The binder covered a surface of an HTH MarR-type domain-containing protein made up of largely nonpolar helical faces, an adjoining loop and a lysine-rich region around a pair of strands. It was an 86-residue minibinder that met this target mainly through its first helix, the following loop and its third helix. All structures and outcomes described here came from computational prediction, and no affinity was measured.

Target sequence: MNSQKQEPPVEFDVRLNVPYLLGRAANGLLGRLTEVLKQQDLSLGMWRILALLYAQSPLRFSALFTLSSMEPSTASRFINELLQRGLIAKKKSKTDARGVLLSITRAGQQTVRSLLPQVAVMEKDTLAGFSEDEVYLARRLLQRMCDNVSPLIDYPE

Starting binder, the initial parent sequence: SDDDDEDEELAWAYDYANTQILSLAKDQINAGNHEAYTDEEVAEFYRIFDEYDKAPPKDYKKRAEIFDKRWALQDKALDRYNAQLQ

The predicted pose of the binder on its target:
Amino acid sequence: MNSQKQEPPVEFDVRLNVPYLLGRAANGLLGRLTEVLKQQDLSLGMWRILALLYAQSPLRFSALFTLSSMEPSTASRFINELLQRGLIAKKKSKTDARGVLLSITRAGQQTVRSLLPQVAVMEKDTLAGFSEDEVYLARRLLQRMCDNVSPLIDYPE
Amino acid sequence: SDDDDEDEELAWAYDYANTQILSLAKDQINAGNHEAYTDEEVAEFYRIFDEYDKAPPKDYKKRAEIFDKRWALQDKALDRYNAQLQ
Repeated sequence: MNSQKQEPPVEFDVRLNVPYLLGRAANGLLGRLTEVLKQQDLSLGMWRILALLYAQSPLRFSALFTLSSMEPSTASRFINELLQRGLIAKKKSKTDARGVLLSITRAGQQTVRSLLPQVAVMEKDTLAGFSEDEVYLARRLLQRMCDNVSPLIDYPE
Repeated sequence: SDDDDEDEELAWAYDYANTQILSLAKDQINAGNHEAYTDEEVAEFYRIFDEYDKAPPKDYKKRAEIFDKRWALQDKALDRYNAQLQ
């Protein structure tokens, strides 16, 4: 049976390629974030770890590798810098003798809170002109892409 | 007014960030990573998670008030935890 529908020609334009577009958007966002972070003399890597510990403390050292998507040696360097600046604290786990827990300090909390308004404005500006439906769709699509390339370890059902 | 729309968009951005924070917190507590918290505090986290999920989605003021309970809980527990000797 002949199909009456013509297949459109396959077009390859790297500028319409999803990974390329994603990289362009990410580079723009990271540049703006880097400028905001300069106010507190923070690198992007330090910010990622500090923001995670702001979101939930304490966290296991191993959880910070996974959540930050950093190599352990890279994460350790930023953690040591944050420790030196007194923005986070380190303790041995009481329930796991080999476990190390990291927590945000009051100084670290104040540092994050001083930057949050500008980070919020940056996110709002990135999504300017989007309808509410477009924002929700974009988030779901981006999360699905993240899951496809770096799936989280799930609970067994 | 354009100002009203801009204020709502900013409130939305804060609400989105808080939702992501609660998702991380829930995952960590579910995984047993709650050494800094008493059993009563863990139970209170779950009540706050549930209250936040049930709040009207666009009532950003109400959701922020619920989220403030979560900050107060974590701050109290971390003050205690960080003061303990190792």

The first mutant carried methionine in place of Arg70 and leucine in place of Asp75, both in the binder's third helix. Arg70 had hydrogen-bonded to target Gln56 and the Ala55 backbone, while Asp75 had formed salt bridges with target Arg106 and Arg113 and a hydrogen bond to Gln109. Predicted affinity fell sharply, and the binder could not be placed reliably. Neither new side chain could make those polar bonds, although which loss mattered was unresolved.

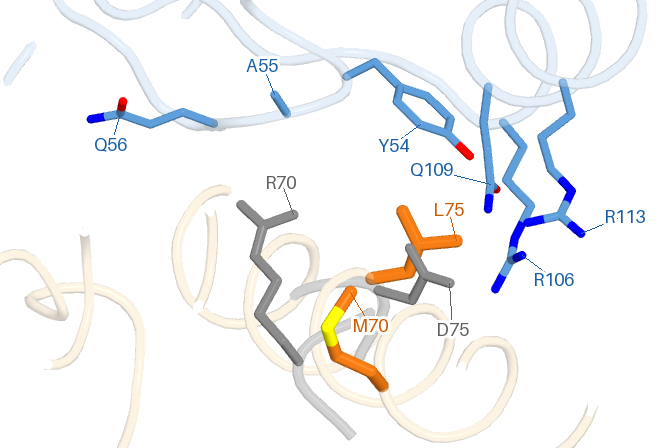
Leucine in place of Asp75 and methionine in place of Arg70 (old side chains gray, new orange), with target Ala55, Gln56, Arg106 and Arg113 (blue). Dashes in these pictures mark polar contacts in a single prediction; the description keeps to bonds found in a majority of the models.

In the first helix, phenylalanine in place of Leu10 was paired with isoleucine in place of Leu24. Leu10 had rested on target Ala120, and Leu24 on target Gln56 and Leu67. Predicted affinity fell. Phe10 met target Val121 and Ile24 met target Leu52 and Ala55; since both remained nonpolar, altered shape was the likelier cause.

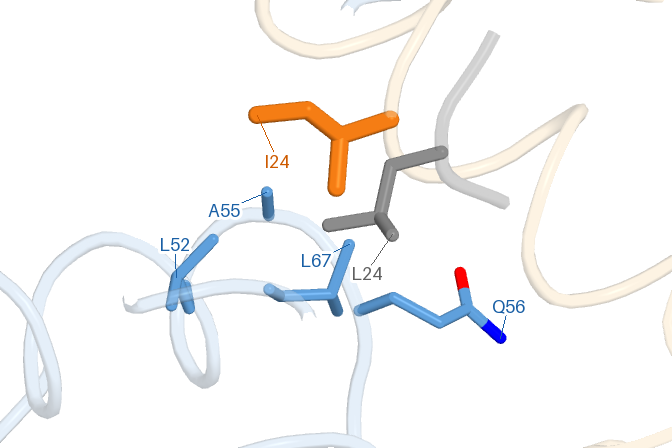
Isoleucine in place of Leu24, with target Leu52, Ala55, Gln56 and Leu67.

Another mutant altered the same two packing leucines, with phenylalanine in place of Leu10 and glutamine in place of Leu24. It fell below the parent sequence in predicted affinity. Phe10 again reached target Val121, while Gln24 only grazed target Leu52 and Ala55. A polar amide may have suited that patch poorly, but the shared phenylalanine could also have explained both declines.

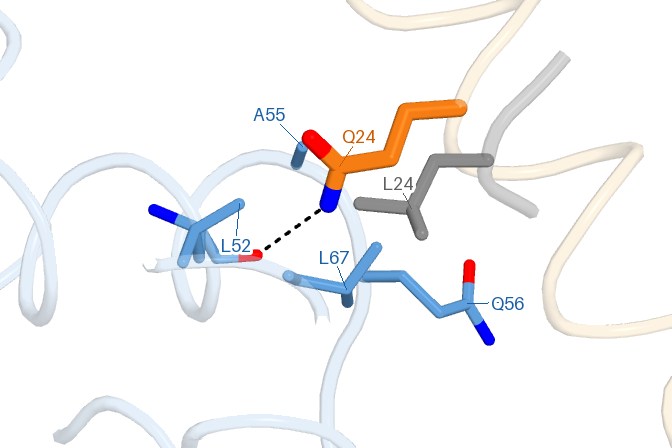
Glutamine in place of Leu24, with target Leu52, Ala55, Gln56 and Leu67.

Isoleucine was put in place of two first-helix alanines: Ala13, which lay against target Ala120, and Ala31, which had no stable partner. A fall in predicted affinity followed. Ile13 contacted target Pro117, Ala120 and Val121, and Ile31 reached target Leu67 and Tyr155. Binder Leu24 and Ala25 left target Gln56, so the added bulk may have displaced the helix.

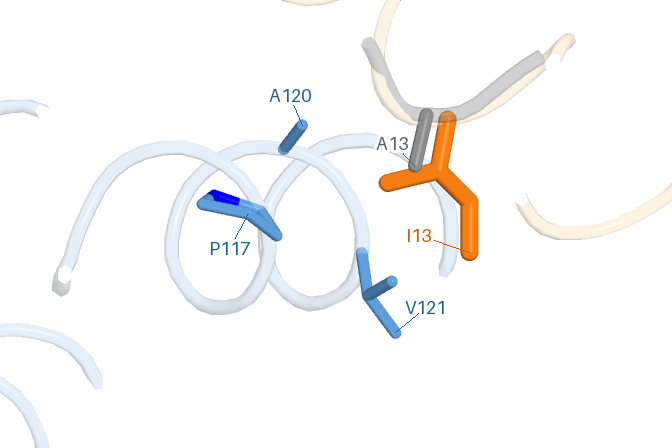
Isoleucine in place of Ala13, with target Pro117, Ala120 and Val121 and the old binder overlaid on the new pose.

Two loop substitutions came next, arginine in place of Ala36 and glutamate in place of Gln84. Ala36 had touched target Pro58, and Gln84 had hydrogen-bonded to target Lys91 and Lys94. Predicted affinity was essentially unchanged. In a shifted pose, Arg36 lay against target Pro58 and Leu101, perhaps compensating for Glu84, which found no lasting contact.

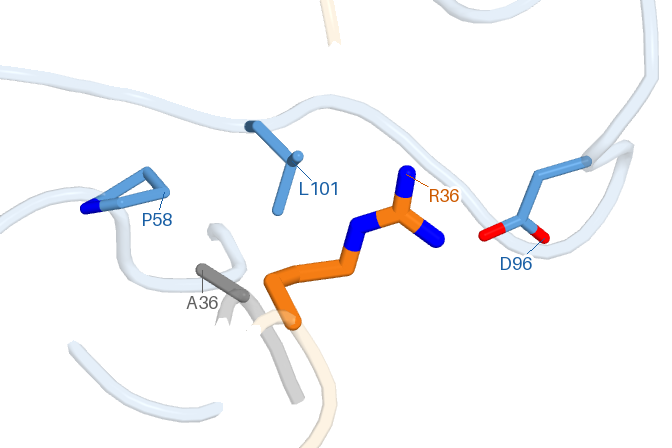
Arginine in place of Ala36, with target Pro58, Asp96 and Leu101 and the old binder overlaid on the new pose.

Glutamate in place of Ile21, a first-helix residue resting on target Ala55, was combined with histidine in place of Ala36, beside target Pro58. Predicted affinity fell steeply, and no dependable binding arrangement emerged. Burying a carboxylate against a nonpolar surface was a plausible cause, though the histidine could not be excluded.

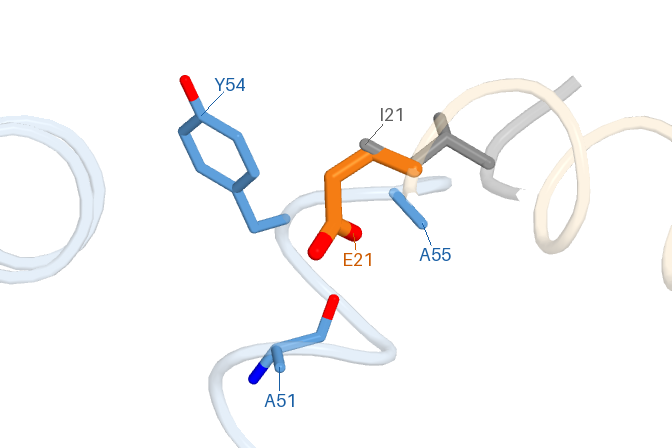
Glutamate in place of Ile21, with target Ala51, Tyr54 and Ala55.

The next mutant had arginine in place of Asp27 and phenylalanine in place of Tyr81. Asp27 had brushed target Tyr155; Tyr81, in the third helix, had contacted target Pro58 and Lys91, bonding to the lysine through its own backbone. Predicted affinity held about level. Arg27 met target Pro156 and Phe81 met target Lys91 and Leu101, suggesting that the ring served without its hydroxyl.

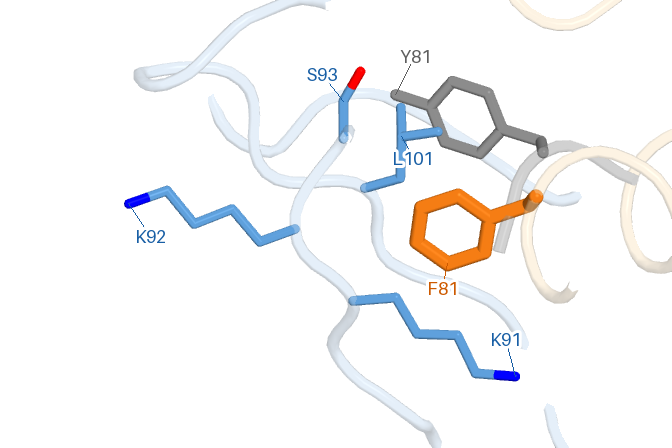
Phenylalanine in place of Tyr81, with target Lys91 and Leu101 and the old binder overlaid on the new pose.

Methionine in place of Ile21 and phenylalanine in place of Arg70 changed two residues that converged on target Ala55. The fall in predicted affinity was large. Met21 contacted target Tyr54, Ala55 and Leu116, but Phe70 scarcely reached Ala55. As in the first mutant, losing the arginine's hydrogen bonds was a likely cause, though it was not isolated.

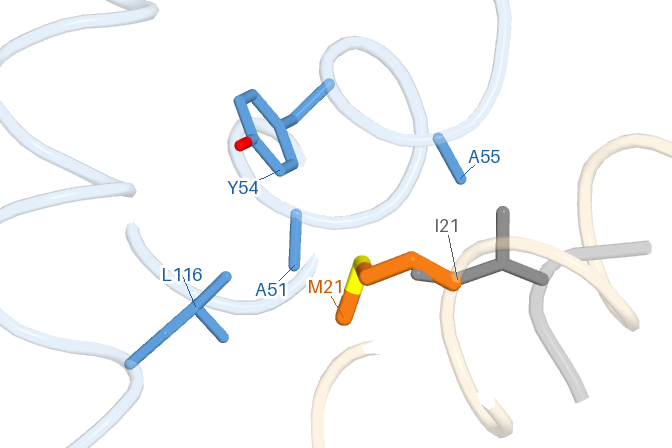
Methionine in place of Ile21, with target Tyr54, Ala55 and Leu116.

Early in the first helix, arginine in place of Glu9 accompanied isoleucine in place of Leu10. The original residues had leaned on target Lys124 and Ala120, respectively. Predicted affinity dropped. Arg9 formed a salt bridge with target Asp125, whereas Ile10 merely skimmed target Val121, so the new charge pair may have failed to offset poorer packing.

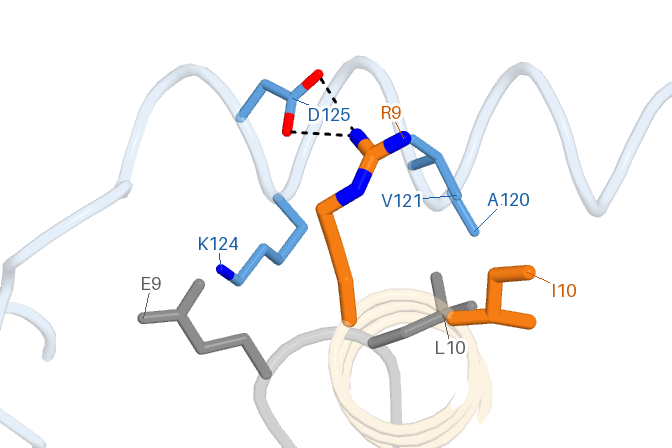
Arginine in place of Glu9 and isoleucine in place of Leu10, with target Ala120, Val121, Lys124 and Asp125.

Phenylalanine in place of Tyr16 was tested with arginine in place of Glu35. Tyr16 had touched target Arg139, and the loop residue Glu35 had hydrogen-bonded to target Ser93, Thr95 and the Lys94 backbone. This mutant lost predicted affinity. The binder shifted, bringing Phe16 to target Ala120 and Arg35 to target Arg60, Pro156 and Glu157. Charge reversal near target Arg60 and Lys94 may have been unfavorable.

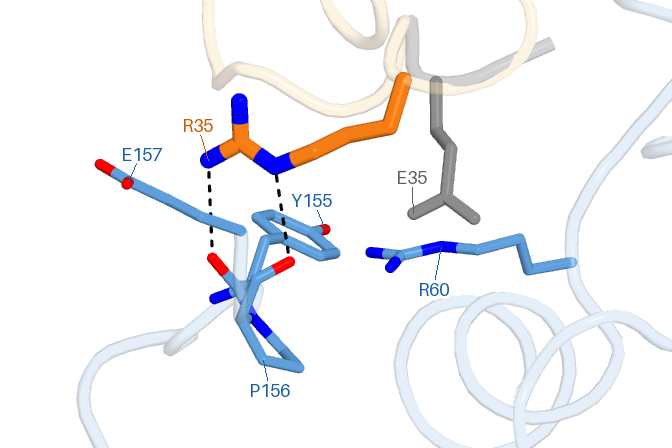
Arginine in place of Glu35, with target Arg60, Pro156 and Glu157 and the old binder overlaid on the new pose.

Glutamine in place of Glu9 and leucine in place of Ala13 altered residues lying on target Lys124 and Ala120. There was no appreciable change in predicted affinity. Gln9 had no persistent partner and Leu13 hardly touched target Ala120, implying that the original contacts contributed little.

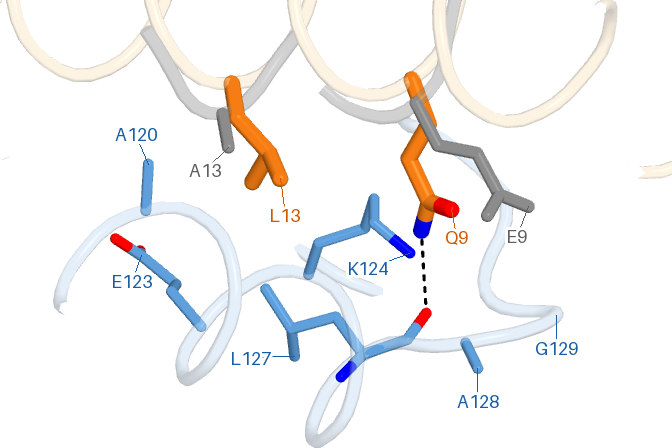
Leucine in place of Ala13 and glutamine in place of Glu9, with target Ala120, Glu123 and Lys124.

Glutamine in place of Ala31, which stood clear of the target, was joined by glutamate in place of Gln86, which had contacted target Lys91 and bonded to the Lys92 backbone. Predicted affinity stayed much the same. Gln31 remained unengaged and Glu86 only brushed target Lys90 and Lys91, so the terminal hydrogen bond appeared dispensable.

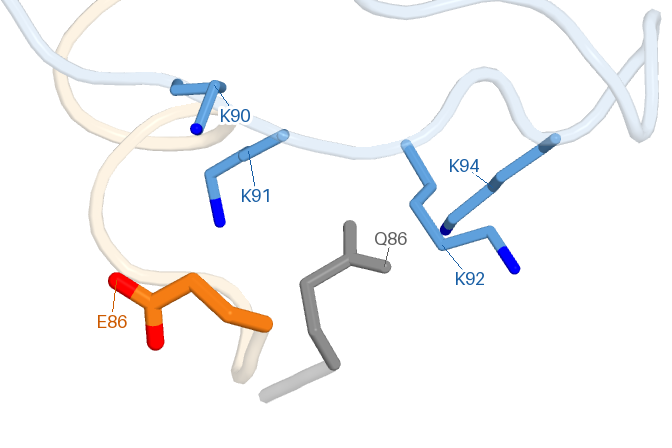
Glutamate in place of Gln86, with target Lys90, Lys91, Lys92 and Lys94.

A further first-helix mutant had leucine in place of Tyr14 and tyrosine in place of Leu24. Tyr14 had covered target Pro117 and Ala120, and Leu24 had met target Gln56 and Leu67. Predicted affinity declined. Tyr24 lay on target Leu52, Ala55 and Leu67, but Leu14 made only glancing contacts. Removing a ring from the proline, or crowding at binder position 24, could have been responsible.

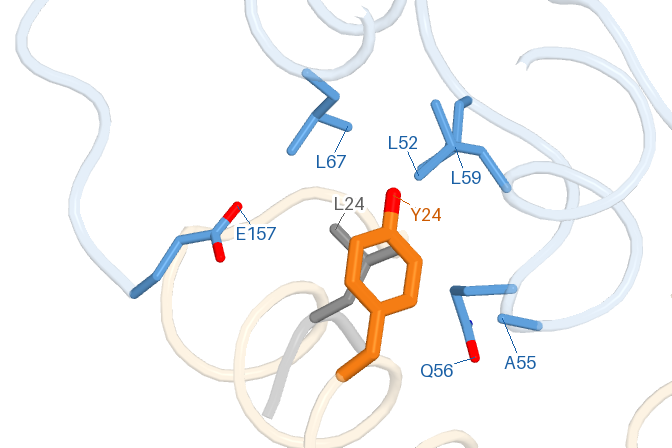
Tyrosine in place of Leu24, with target Leu52, Ala55, Gln56 and Leu67.

Lysine in place of Ala25, which abutted target Gln56, came with leucine in place of Glu35, the hydrogen-bonding partner of target Ser93 to Thr95. Predicted affinity fell markedly, leaving the binder's placement uncertain. A long lysine may not have fitted the alanine's space, and leucine could not accept the glutamate's hydrogen bonds.

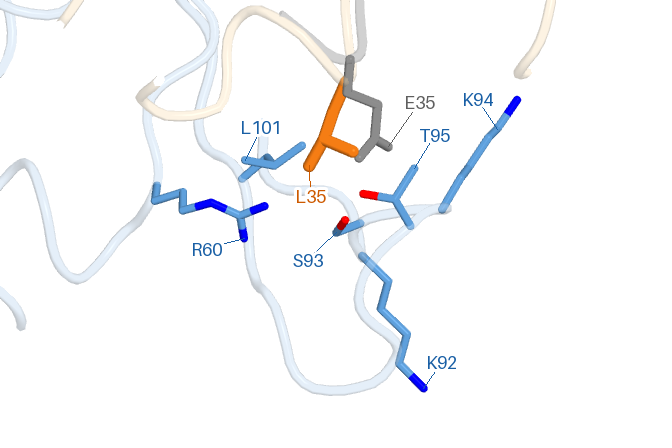
Leucine in place of Glu35, with target Ser93, Lys94 and Thr95 and the mutant overlaid on the earlier pose.

Glutamine in place of Asp75 was combined with glutamate in place of Gln84. Asp75 had engaged target Arg106, Gln109 and Arg113, and Gln84 had bonded to target Lys91 and Lys94. Predicted affinity rose, and this mutant replaced the starting design as the parent sequence. Gln75 kept the hydrogen bond to target Gln109 without the salt bridges, which were evidently not essential. Glu84 formed a salt bridge with target Lys94 that may have helped, although this substitution had brought no gain alongside binder Arg36.

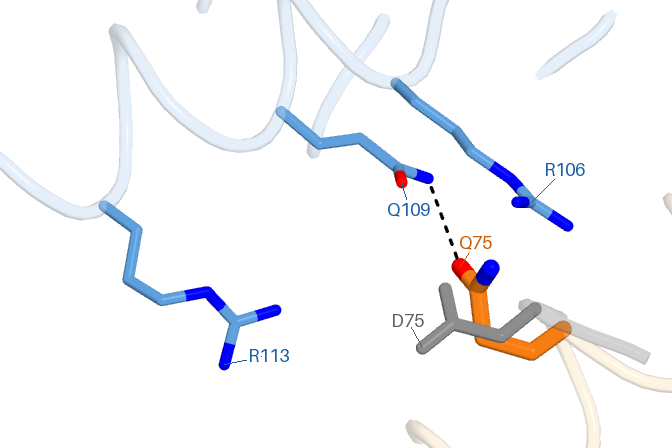
Glutamine in place of Asp75, with target Arg106, Gln109 and Arg113.

The new parent sequence received glycine in place of Ser1, which had no regular contact, and aspartate in place of Leu85, which now lay along target Lys91, Lys92 and Lys94. The pair lowered predicted affinity. Asp85 only grazed target Lys94, suggesting that packing on the lysines' hydrocarbon stems was worth more here than an opposite charge.

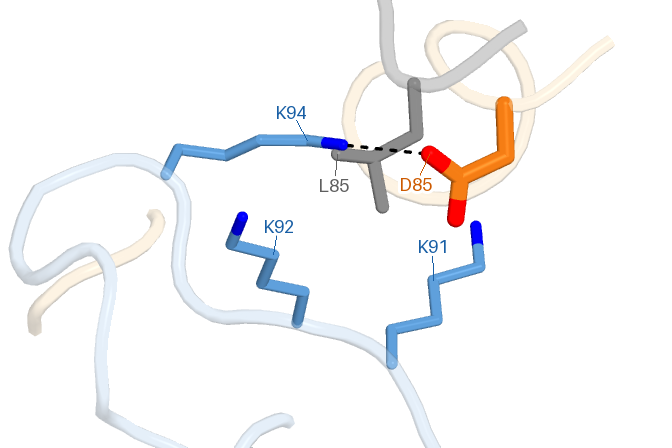
Aspartate in place of Leu85, with target Lys91, Lys92 and Lys94.

In the third helix, isoleucine in place of Leu78 was paired with glycine in place of Asn82. In the parent sequence, Leu78 had touched target Ser57 and Asn82 had hydrogen-bonded to target Lys91. Predicted affinity rose, and both substitutions were kept. Ile78 settled against target Pro58 and Ser103, while Gly82 made little contact. The branched isoleucine may have fitted better, or removing the asparagine may have let the helix reseat.

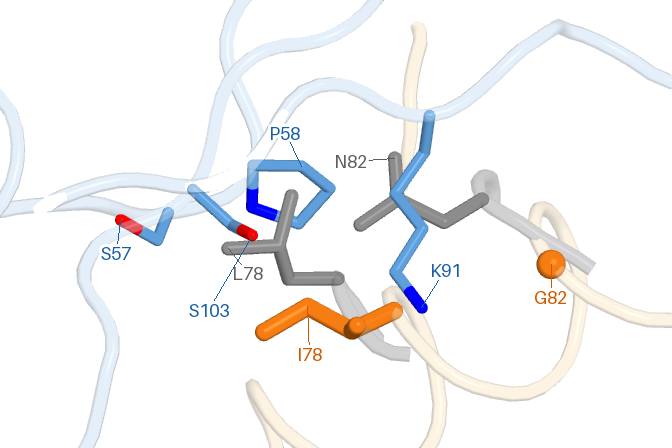
Isoleucine in place of Leu78 and glycine in place of Asn82, with target Ser57, Pro58, Lys91 and Ser103 and the old binder overlaid on the new pose.

The best design therefore carried Gln75, Ile78, Gly82 and Glu84, with higher predicted affinity than the start and a confidently modelled interface.

Final binder sequence: SDDDDEDEELAWAYDYANTQILSLAKDQINAGNHEAYTDEEVAEFYRIFDEYDKAPPKDYKKRAEIFDKRWALQQKAIDRYGAELQ

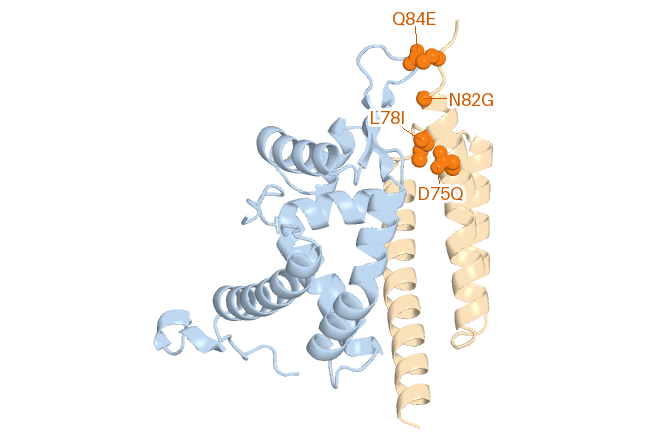
The whole final complex, with the target pale blue, the binder pale orange and side chains that differ from the start as orange spheres.

The predictions favored a first helix presenting nonpolar and aromatic side chains: in the final model, binder Leu10, Trp12, Tyr14 and Tyr16 lay along the target helix around Pro117 and Ala120, and binder Ile21, Leu24 and Ala25 surrounded target Ala55. They also favored a hydrogen-bond donor at binder Arg70, which reached the backbone of target Tyr54 and Ala55, and an acid at binder Glu35, which finally paired with target Arg60. Every mutant altering binder position 10, 21, 24, 35 or 70 lost predicted affinity, although substitutions always came in pairs and no single effect was established.

Toward the binder's C terminus, the predictions favored branched Ile78 against target Pro58, together with a small residue at 82, and accepted tyrosine or phenylalanine at 81 beside target Leu101. Neutral, polar Gln75 and acidic Glu84 were favored as a pair, though neither kept a steady contact in the final model. The binder changes they most clearly discouraged were a nonpolar residue at 70, a charge at 21 or 25, loss of the acid at 35, and aspartate in place of Leu85.